Target, a protein adenylyltransferase: MRLQNQHDVDIYIKKLQEILPELKKKYPIKYMGVFGSYVRGEQSPSSDLDILVEFNGSITLLGYARLENELSDELGVKVDLVSKTALKPRIGRRVLSEVVEI

Starting design, an 87-residue minibinder: SEEERNVARIFRILEGAVEEWIKKSLKLLKEEAKQMSIEKAELILSIFRYYAEKFRKEGDEELLNLAERLVKVFEEALEELKREEGQ

The predicted pose of the binder on its target:
């Protein structure tokens, strides 16, 4: 169980590392990391993959939505893309304590 | 459609966001909408109106408020876009 859960997140991290340079050409991405149930090994088959992003430029809501959909399509899993600057401060500190940077 | 997928994601994005971020994002969305064809902007507006009615029927006050704000953004953008094009 624990080895399978760790294997799952490692696969997604590897894939993200491979595609991130191309994504940075299209989107103003400063930082991207994985957090949440996948990092803690607590995911279920229905769990979203939680990805933290920070932008170093402007992104529109439609651009943000396109990025989230593109990530979901590339990874073959439902992605929940969370902007660091959109989070309430207390929640943001909790996320940062567990995030695994790409 | 691509627009339908993108609109569905917008509600998830806004639901977790702080108000100051939402306000900034809506201003940027209005500027993006003004760069669209009238046909595309009207399609997206119709999808936002669909979600507003859906959330109204479900009694989801937070999502309804977000949907109504998105509708207003596109209504304002379309009004300006049509006036500027003389159409």

The site centers on a target helix with a hydrophobic patch (Leu61, Leu62, Tyr64, Ala65) followed by polar residues (Arg66, Glu68, Asn69, Asp73). Beside it lie the target's Asp80, on a strand, and its Thr85 to Lys88 segment. The binder covers this surface with helices 1 and 2 and the loop between them.

Nothing here is measured in a lab: both the structures and the effects of substitutions are computed predictions. Each variant is made from and compared with the baseline, the best design so far.

The first variant changes glutamate 2 to glycine and arginine 5 to methionine in helix 1, and leucine 29 to tyrosine in helix 2. Predicted affinity is much lower. In the baseline, binder Arg5 forms a salt bridge with target Asp73, and binder Leu29 rests on target Leu61 and Leu62. Methionine cannot pair charges, and tyrosine brings a hydroxyl toward a greasy patch. Either may hurt, but the variant has no reliable pose to inspect.

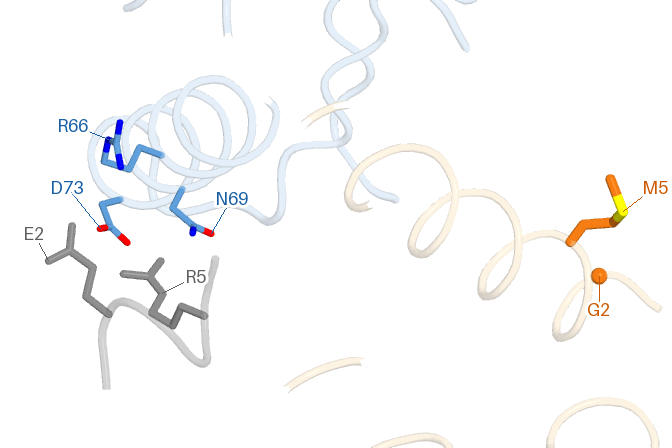
Arginine 5 to methionine and glutamate 2 to glycine, overlaid on the baseline pose near target Arg66, Asn69 and Asp73, with old side chains gray, new ones orange and target residues blue. Throughout, dashed lines are the polar contacts of just the one model drawn; the text counts only contacts that most of the models share.

Next come glutamate 2 to alanine, asparagine 6 to aspartate, arginine 12 to methionine and leucine 28 to tyrosine. The calculation strongly disfavors them and cannot place the binder with confidence. Baseline Arg12, in helix 1, pairs with target Asp48 and Asp80 and hydrogen bonds to the target backbone at Val79. Methionine can do neither, a plausible part of the loss.

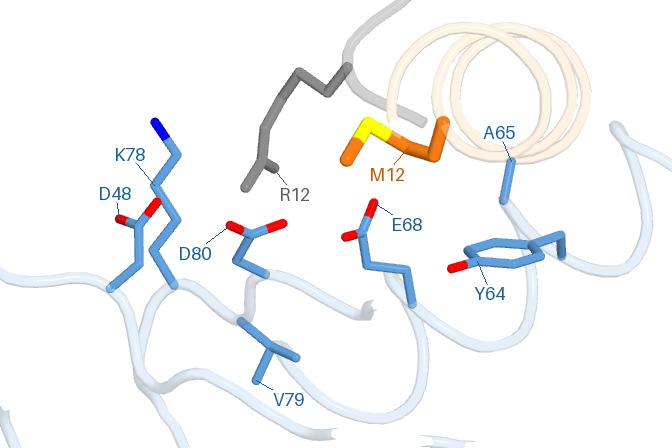
Arginine 12 to methionine, overlaid on the baseline pose near target Asp48, Val79 and Asp80.

Asparagine 6 to tyrosine, arginine 9 to isoleucine, leucine 29 to phenylalanine and phenylalanine 74 to tryptophan are together predicted to strengthen binding. In helix 1, Tyr6 gives up asparagine's hydrogen bond to target Asn69 but lies across target Leu62, Ala65, Arg66 and Asn69. Binder Ile9 stays against target Ala65 and Glu68, without arginine's salt bridge or hydrogen bonds.

Binder Phe29 meets the same target leucines as before, and Trp74, in helix 4, has no lasting target contact. Binder Arg12 loses target Asp48 and gains a hydrogen bond to the backbone of target Leu81. Broader packing along the target helix may outweigh the lost polar bonds, though no substitution is isolated. This variant becomes the baseline.

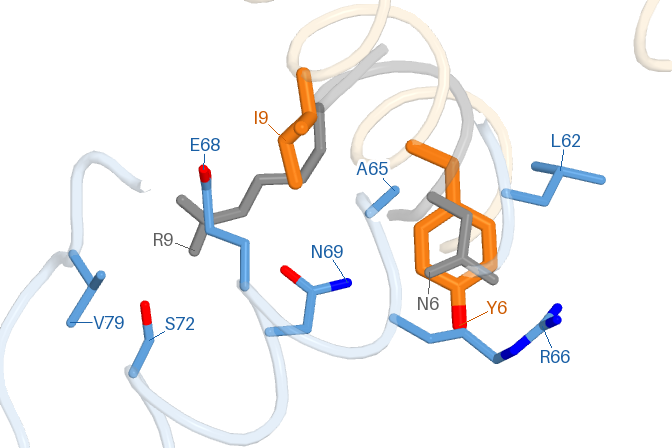
Arginine 9 to isoleucine and asparagine 6 to tyrosine, with target Leu62, Ala65, Arg66, Glu68 and Asn69.

Combining isoleucine 9 to arginine, valine 18 to aspartate and phenylalanine 29 to leucine gives much lower predicted affinity, with no dependable pose. Two of these restore starting residues. The other alters the binder's loop, where Val18 shares a backbone hydrogen bond with target Ala86 and leans on target Lys88. Aspartate may suit that packing poorly, but the reversions could also contribute.

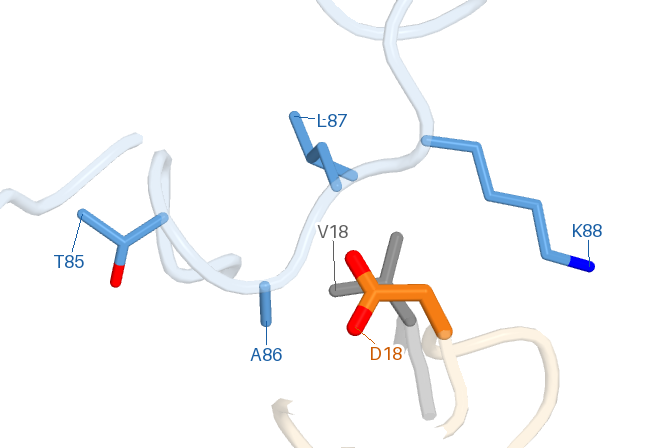
Valine 18 to aspartate, overlaid on the baseline pose near target Ala86 and Lys88.

A variant with arginine 12 to glutamine, serine 25 to leucine, leucine 26 to phenylalanine and glutamate 32 to threonine is heavily disfavored by the calculation. Its placement is uncertain, so the clues come from the baseline. Neutral glutamine cannot keep binder Arg12's salt bridges, now with target Glu68 and Asp80. In helix 2, the small Ser25 sits against target Leu61, where leucine might crowd the interface.

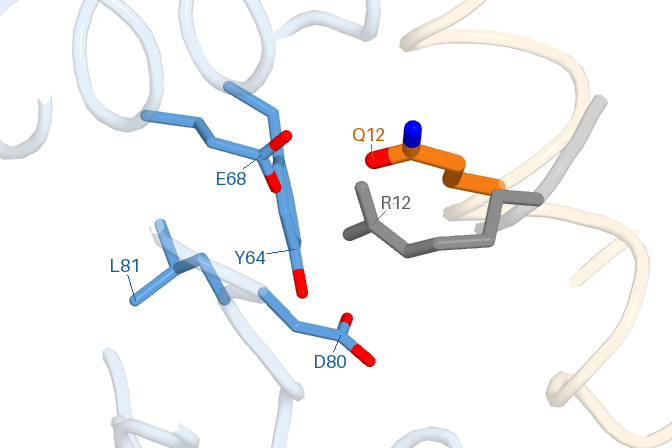
Arginine 12 to glutamine, overlaid on the baseline pose near target Glu68, Asp80 and Leu81.

Arginine 5 to glutamate, arginine 12 to lysine and leucine 26 to valine are predicted to weaken binding greatly, leaving the pose unresolved. Lysine keeps the charge at binder position 12 but lacks the broad guanidinium group that probably lets arginine reach target Glu68, Asp80 and Leu81 together. Binder Glu5 may also be repelled by target Asp73, so lysine is not necessarily responsible.

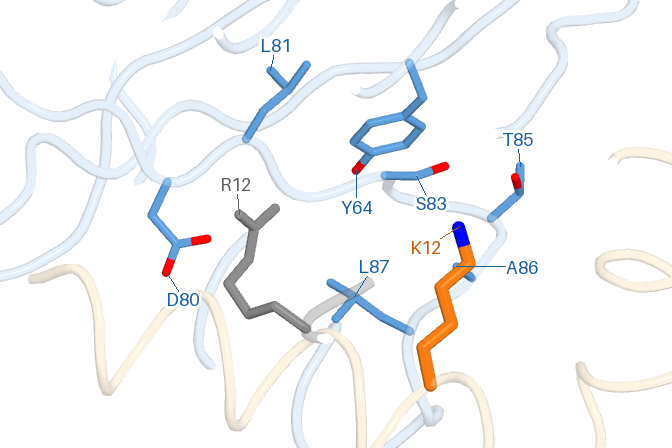
Arginine 12 to lysine, overlaid on the baseline pose near target Tyr64, Asp80 and Leu81.

With isoleucine 13 to tyrosine, tryptophan 21 to tyrosine, serine 25 to valine and glutamate 32 to leucine, predicted affinity is far lower and no trustworthy complex emerges. Baseline Trp21, in helix 2, spans target Leu61, Tyr64, Ser83, Thr85 and Ala86, a space that a smaller ring may not fill. Binder Leu32 also cannot keep glutamate's hydrogen bond to target Thr60.

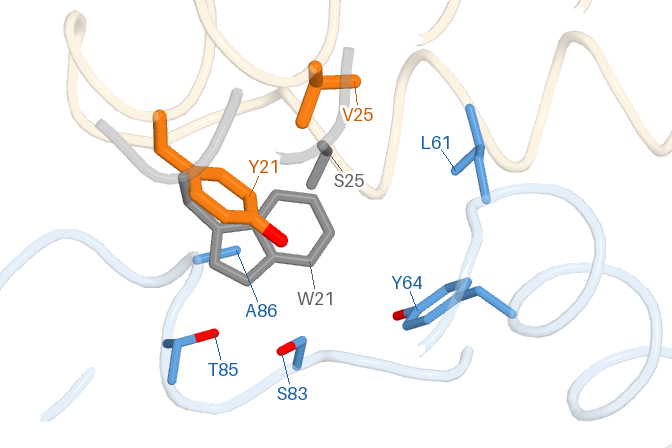
Tryptophan 21 to tyrosine and serine 25 to valine, with target Leu61, Tyr64, Thr85 and Ala86.

Glycine 16 to arginine, isoleucine 44 to leucine and lysine 57 to arginine are favored by the calculation. At the end of helix 1, Gly16 only grazes target Ala86, whereas Arg16 reaches target Asp80 and forms a salt bridge. In helix 3, Leu44 just brushes target Leu62 and Arg57 makes no persistent contact. The added charge pair is the likeliest explanation, though it is not tested alone. All three substitutions carry forward.

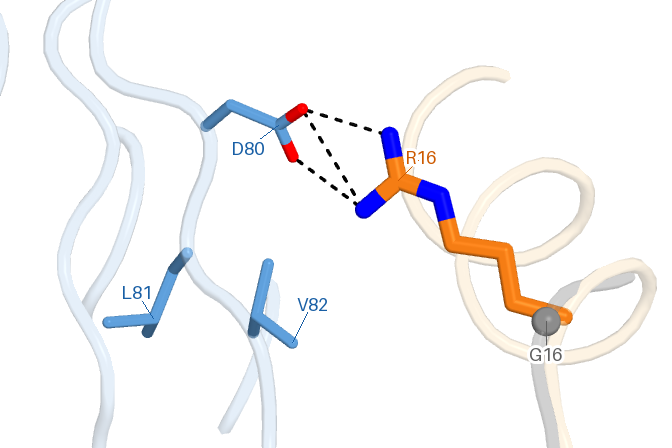
Glycine 16 to arginine, with target Asp80, Leu81 and Val82.

Changing arginine 5 to phenylalanine, tyrosine 6 to leucine, leucine 14 to tyrosine and phenylalanine 29 to tyrosine lowers predicted affinity sharply. Phenylalanine cannot supply binder Arg5's hydrogen bond to target Asn69. Binder positions 14 and 29 both face target Leu61, which may tolerate the new hydroxyls poorly, although the pose is too uncertain to confirm this.

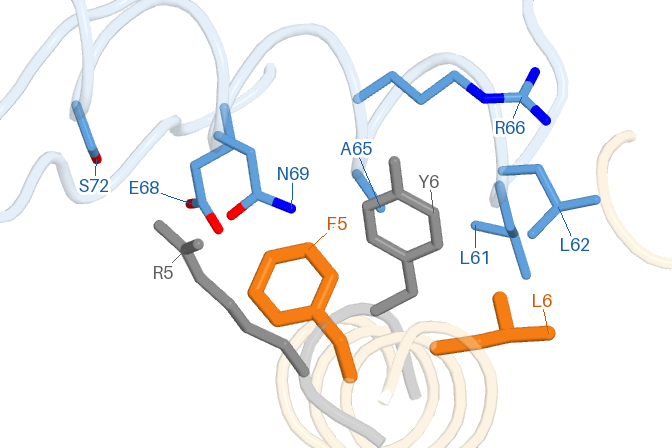
Tyrosine 6 to leucine and arginine 5 to phenylalanine, with target Leu62, Ala65, Arg66 and Asn69.

Tyrosine 6 to glutamine, isoleucine 10 to asparagine, arginine 16 to tyrosine and serine 25 to proline are strongly disfavored by the calculation, which finds no convincing placement. Binder Asn10 puts an amide where isoleucine covers target Leu61, and binder Tyr16 has no charge to offer target Asp80. Proline, lacking a backbone NH, may also distort helix 2.

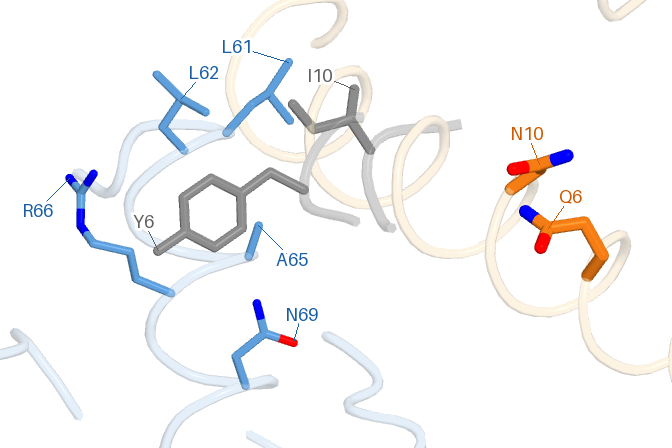
Tyrosine 6 to glutamine and isoleucine 10 to asparagine, overlaid on the baseline pose near target Leu61, Leu62 and Ala65.

The next variant carries arginine 5 to threonine, tryptophan 21 to leucine and phenylalanine 29 to tyrosine. It is predicted to weaken binding by a wide margin, and its pose is unreliable. Leucine is probably too small to link target Leu61 with Thr85 and Ala86 as binder Trp21 does. Binder Tyr29 again accompanies a large loss, though never on its own.

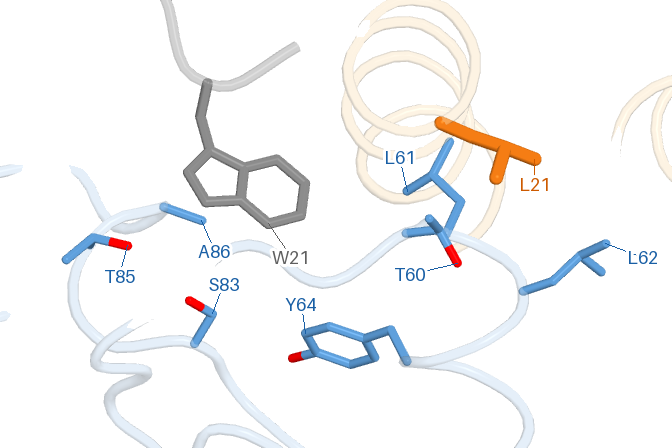
Tryptophan 21 to leucine, overlaid on the baseline pose near target Leu61, Tyr64, Thr85 and Ala86.

For tyrosine 6 to asparagine, isoleucine 9 to arginine, arginine 16 to tyrosine and phenylalanine 29 to leucine, predicted affinity is much lower. Binder Asn6 regains its hydrogen bond to target Asn69 but no longer covers target Leu62 and Arg66, and binder Arg9 returns without its salt bridge. Binder Tyr16 trades the pairing with target Asp80 for hydrogen bonds to target Tyr64 and Ser83 and packing against target Val82, Ala86 and Leu87. These new contacts apparently do not repay what is lost.

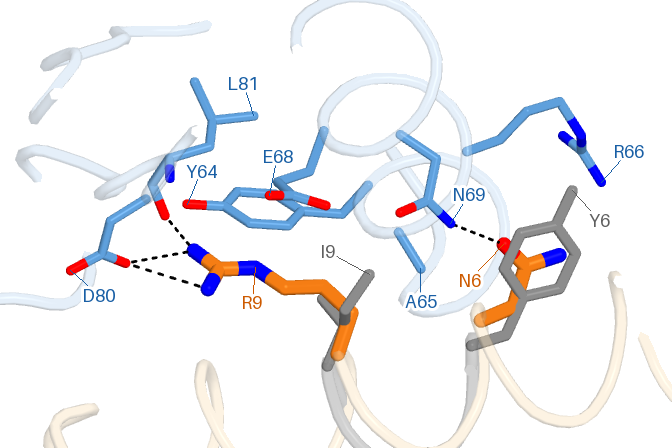
Isoleucine 9 to arginine and tyrosine 6 to asparagine, with target Ala65, Arg66, Glu68 and Asn69.

Tyrosine 6 to leucine and arginine 16 to glutamine, joined in the loop by alanine 17 to serine and valine 18 to threonine, are predicted to weaken binding. Binder Leu6 keeps most of tyrosine's packing, and binder Thr18 preserves valine's contacts, which may limit the damage. However, binder Gln16 loses the salt bridge to target Asp80, and binder Trp21 lets go of target Thr85.

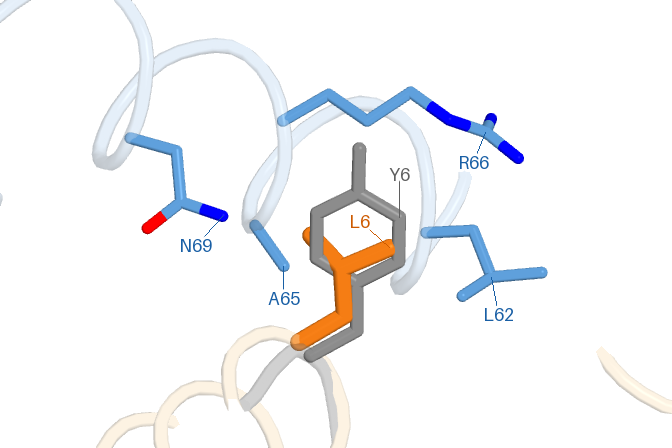
Tyrosine 6 to leucine, with target Leu62, Ala65, Arg66 and Asn69.

With glutamate 3 to tyrosine, alanine 8 to proline, phenylalanine 29 to leucine and lysine 40 to threonine, predicted affinity is higher. Binder Leu29 covers target Leu61 and Leu62 as phenylalanine does, so a ring seems unnecessary there. Binder Tyr3 only skims target Leu62, while Pro8 in helix 1 and Thr40 in helix 3 have no stable target contact. Binder Ile9 picks up target Tyr64, and binder Tyr6 leaves target Asn69. These small shifts do not clearly explain the gain. The variant becomes the baseline.

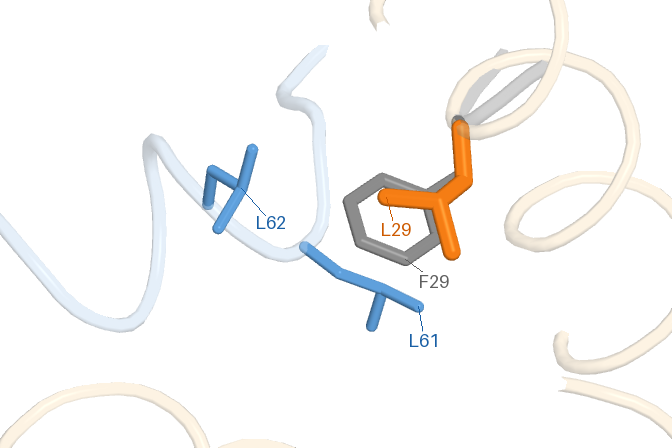
Phenylalanine 29 to leucine, with target Leu61 and Leu62.

Isoleucine 10 to tyrosine, isoleucine 13 to asparagine and glutamate 32 to threonine are heavily disfavored by the calculation, with no settled pose. The binder's Ile10 and Ile13 lie against target Leu61 and Tyr64, respectively, so extra bulk at one and polarity at the other could spoil the fit. Binder Thr32 may be too short to reach target Thr60.

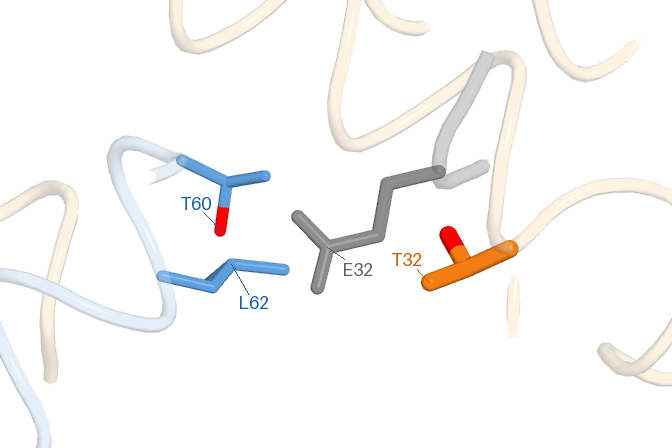
Glutamate 32 to threonine, overlaid on the baseline pose near target Thr60 and Leu62.

Together, tyrosine 6 to glutamate, isoleucine 9 to arginine, arginine 12 to lysine and valine 18 to aspartate give far lower predicted affinity. Binder Glu6 and Arg9 form salt bridges with target Arg66 and Glu68, respectively. Yet binder Lys12 hardly reaches target Asp80 and keeps none of arginine's bonds, while binder Asp18 holds its backbone hydrogen bond but leaves target Lys88. New charge pairs along the target helix seem a poor exchange for the lost packing and the interactions of binder Arg12.

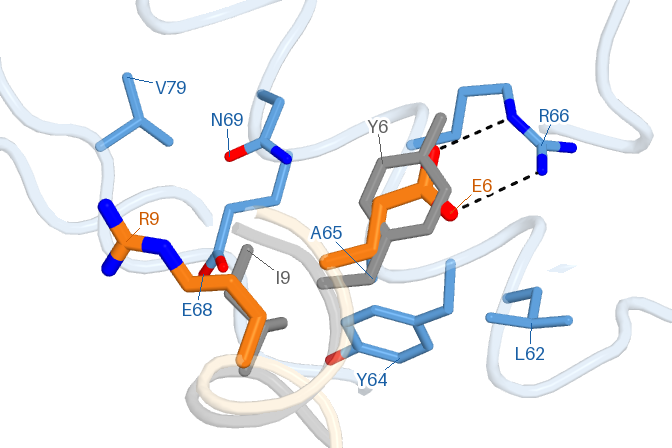
Isoleucine 9 to arginine and tyrosine 6 to glutamate, with target Tyr64, Ala65, Arg66 and Glu68.

Another variant combines arginine 12 to glutamate, glutamate 15 to aspartate, leucine 28 to methionine and glutamate 62 to aspartate. It is predicted to weaken binding greatly and cannot be placed reliably. Binder positions 15, 28 and 62 have little or no target contact in the baseline. Suspicion therefore falls on binder Glu12, which would face the like charges of target Glu68 and Asp80.

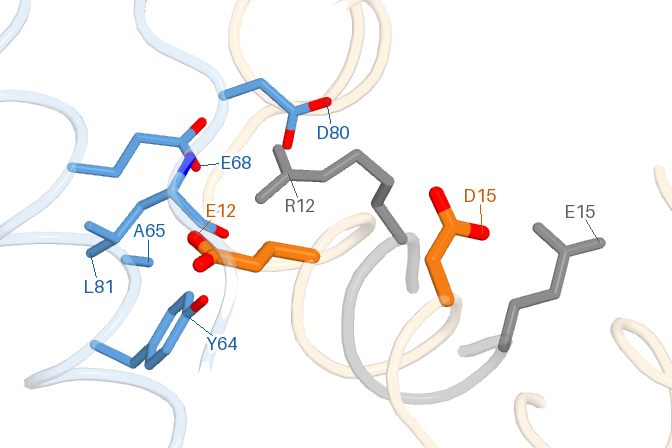
Arginine 12 to glutamate and glutamate 15 to aspartate, overlaid on the baseline pose near target Glu68, Asp80 and Leu81.

Isoleucine 9 to methionine, isoleucine 10 to methionine, leucine 14 to methionine and leucine 28 to phenylalanine are strongly disfavored by the calculation. In the baseline, the three branched residues of helix 1 fit against target Leu61, Tyr64 and Ala65, while binder Leu28 is peripheral. Methionine is hydrophobic too, but longer and more flexible, so shape may matter here. Without a credible pose, this remains an inference.

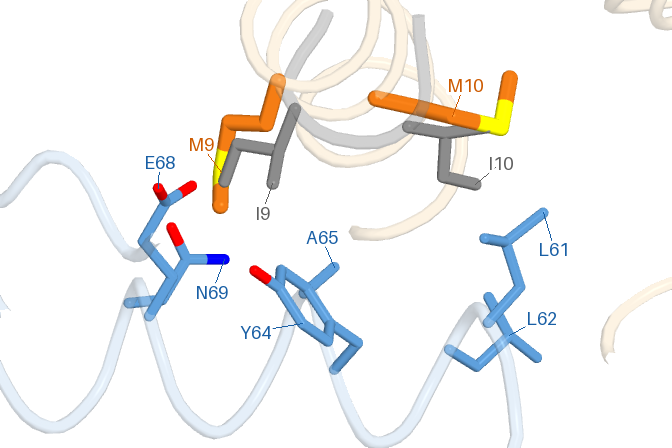
Isoleucine 9 to methionine and isoleucine 10 to methionine, with target Leu61, Tyr64, Ala65 and Glu68.

The best design overall has far higher predicted affinity than the start, from which it differs by Tyr3, Tyr6, Pro8, Ile9, Arg16, Thr40, Leu44, Arg57 and Trp74.

Its sequence: SEYERYVPIIFRILERAVEEWIKKSLKLLKEEAKQMSIETAELLLSIFRYYAEKFRREGDEELLNLAERLVKVWEEALEELKREEGQ

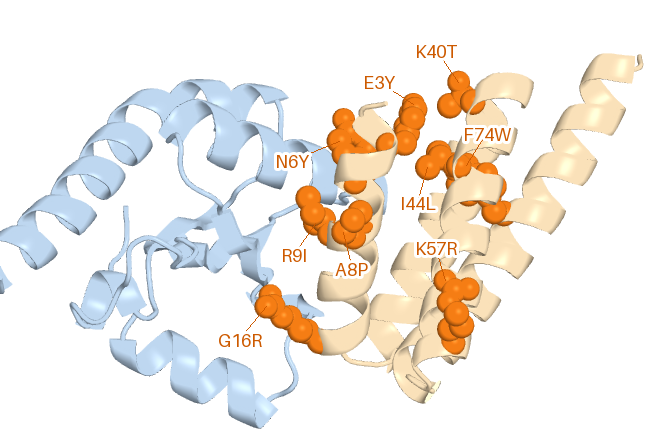
The whole final complex, with the target pale blue, the binder pale orange and side chains that differ from the start as orange spheres.

Against this target, the predictions favor a closely fitted hydrophobic face with positive charge beside it. On the binder, that means a broad ring such as Tyr6 over target Leu62, Ala65 and Arg66, and branched Ile9, Ile10, Ile13 and Leu14 around target Leu61 and Tyr64. Helix 2 contributes the large Trp21, a small residue at 25, and leucine or phenylalanine at 29. Binder Arg12 engages target Glu68, Asp80 and the Leu81 backbone, with binder Arg16 joining it at Asp80. At the edges, binder Arg5 meets target Asn69 and Asp73, binder Glu32 bonds to target Thr60, and binder Val18 holds the loop against target Ala86 and Lys88.

The predictions disfavor every variant that replaces the binder's Arg5, Arg12, Arg16, Trp21 or Glu32, even with lysine at 12. They also argue against polar residues at binder positions 10 and 13, aspartate at 18, bulk or proline at 25, and tyrosine at 29. Because substitutions always come in groups, these preferences are patterns across variants rather than isolated effects.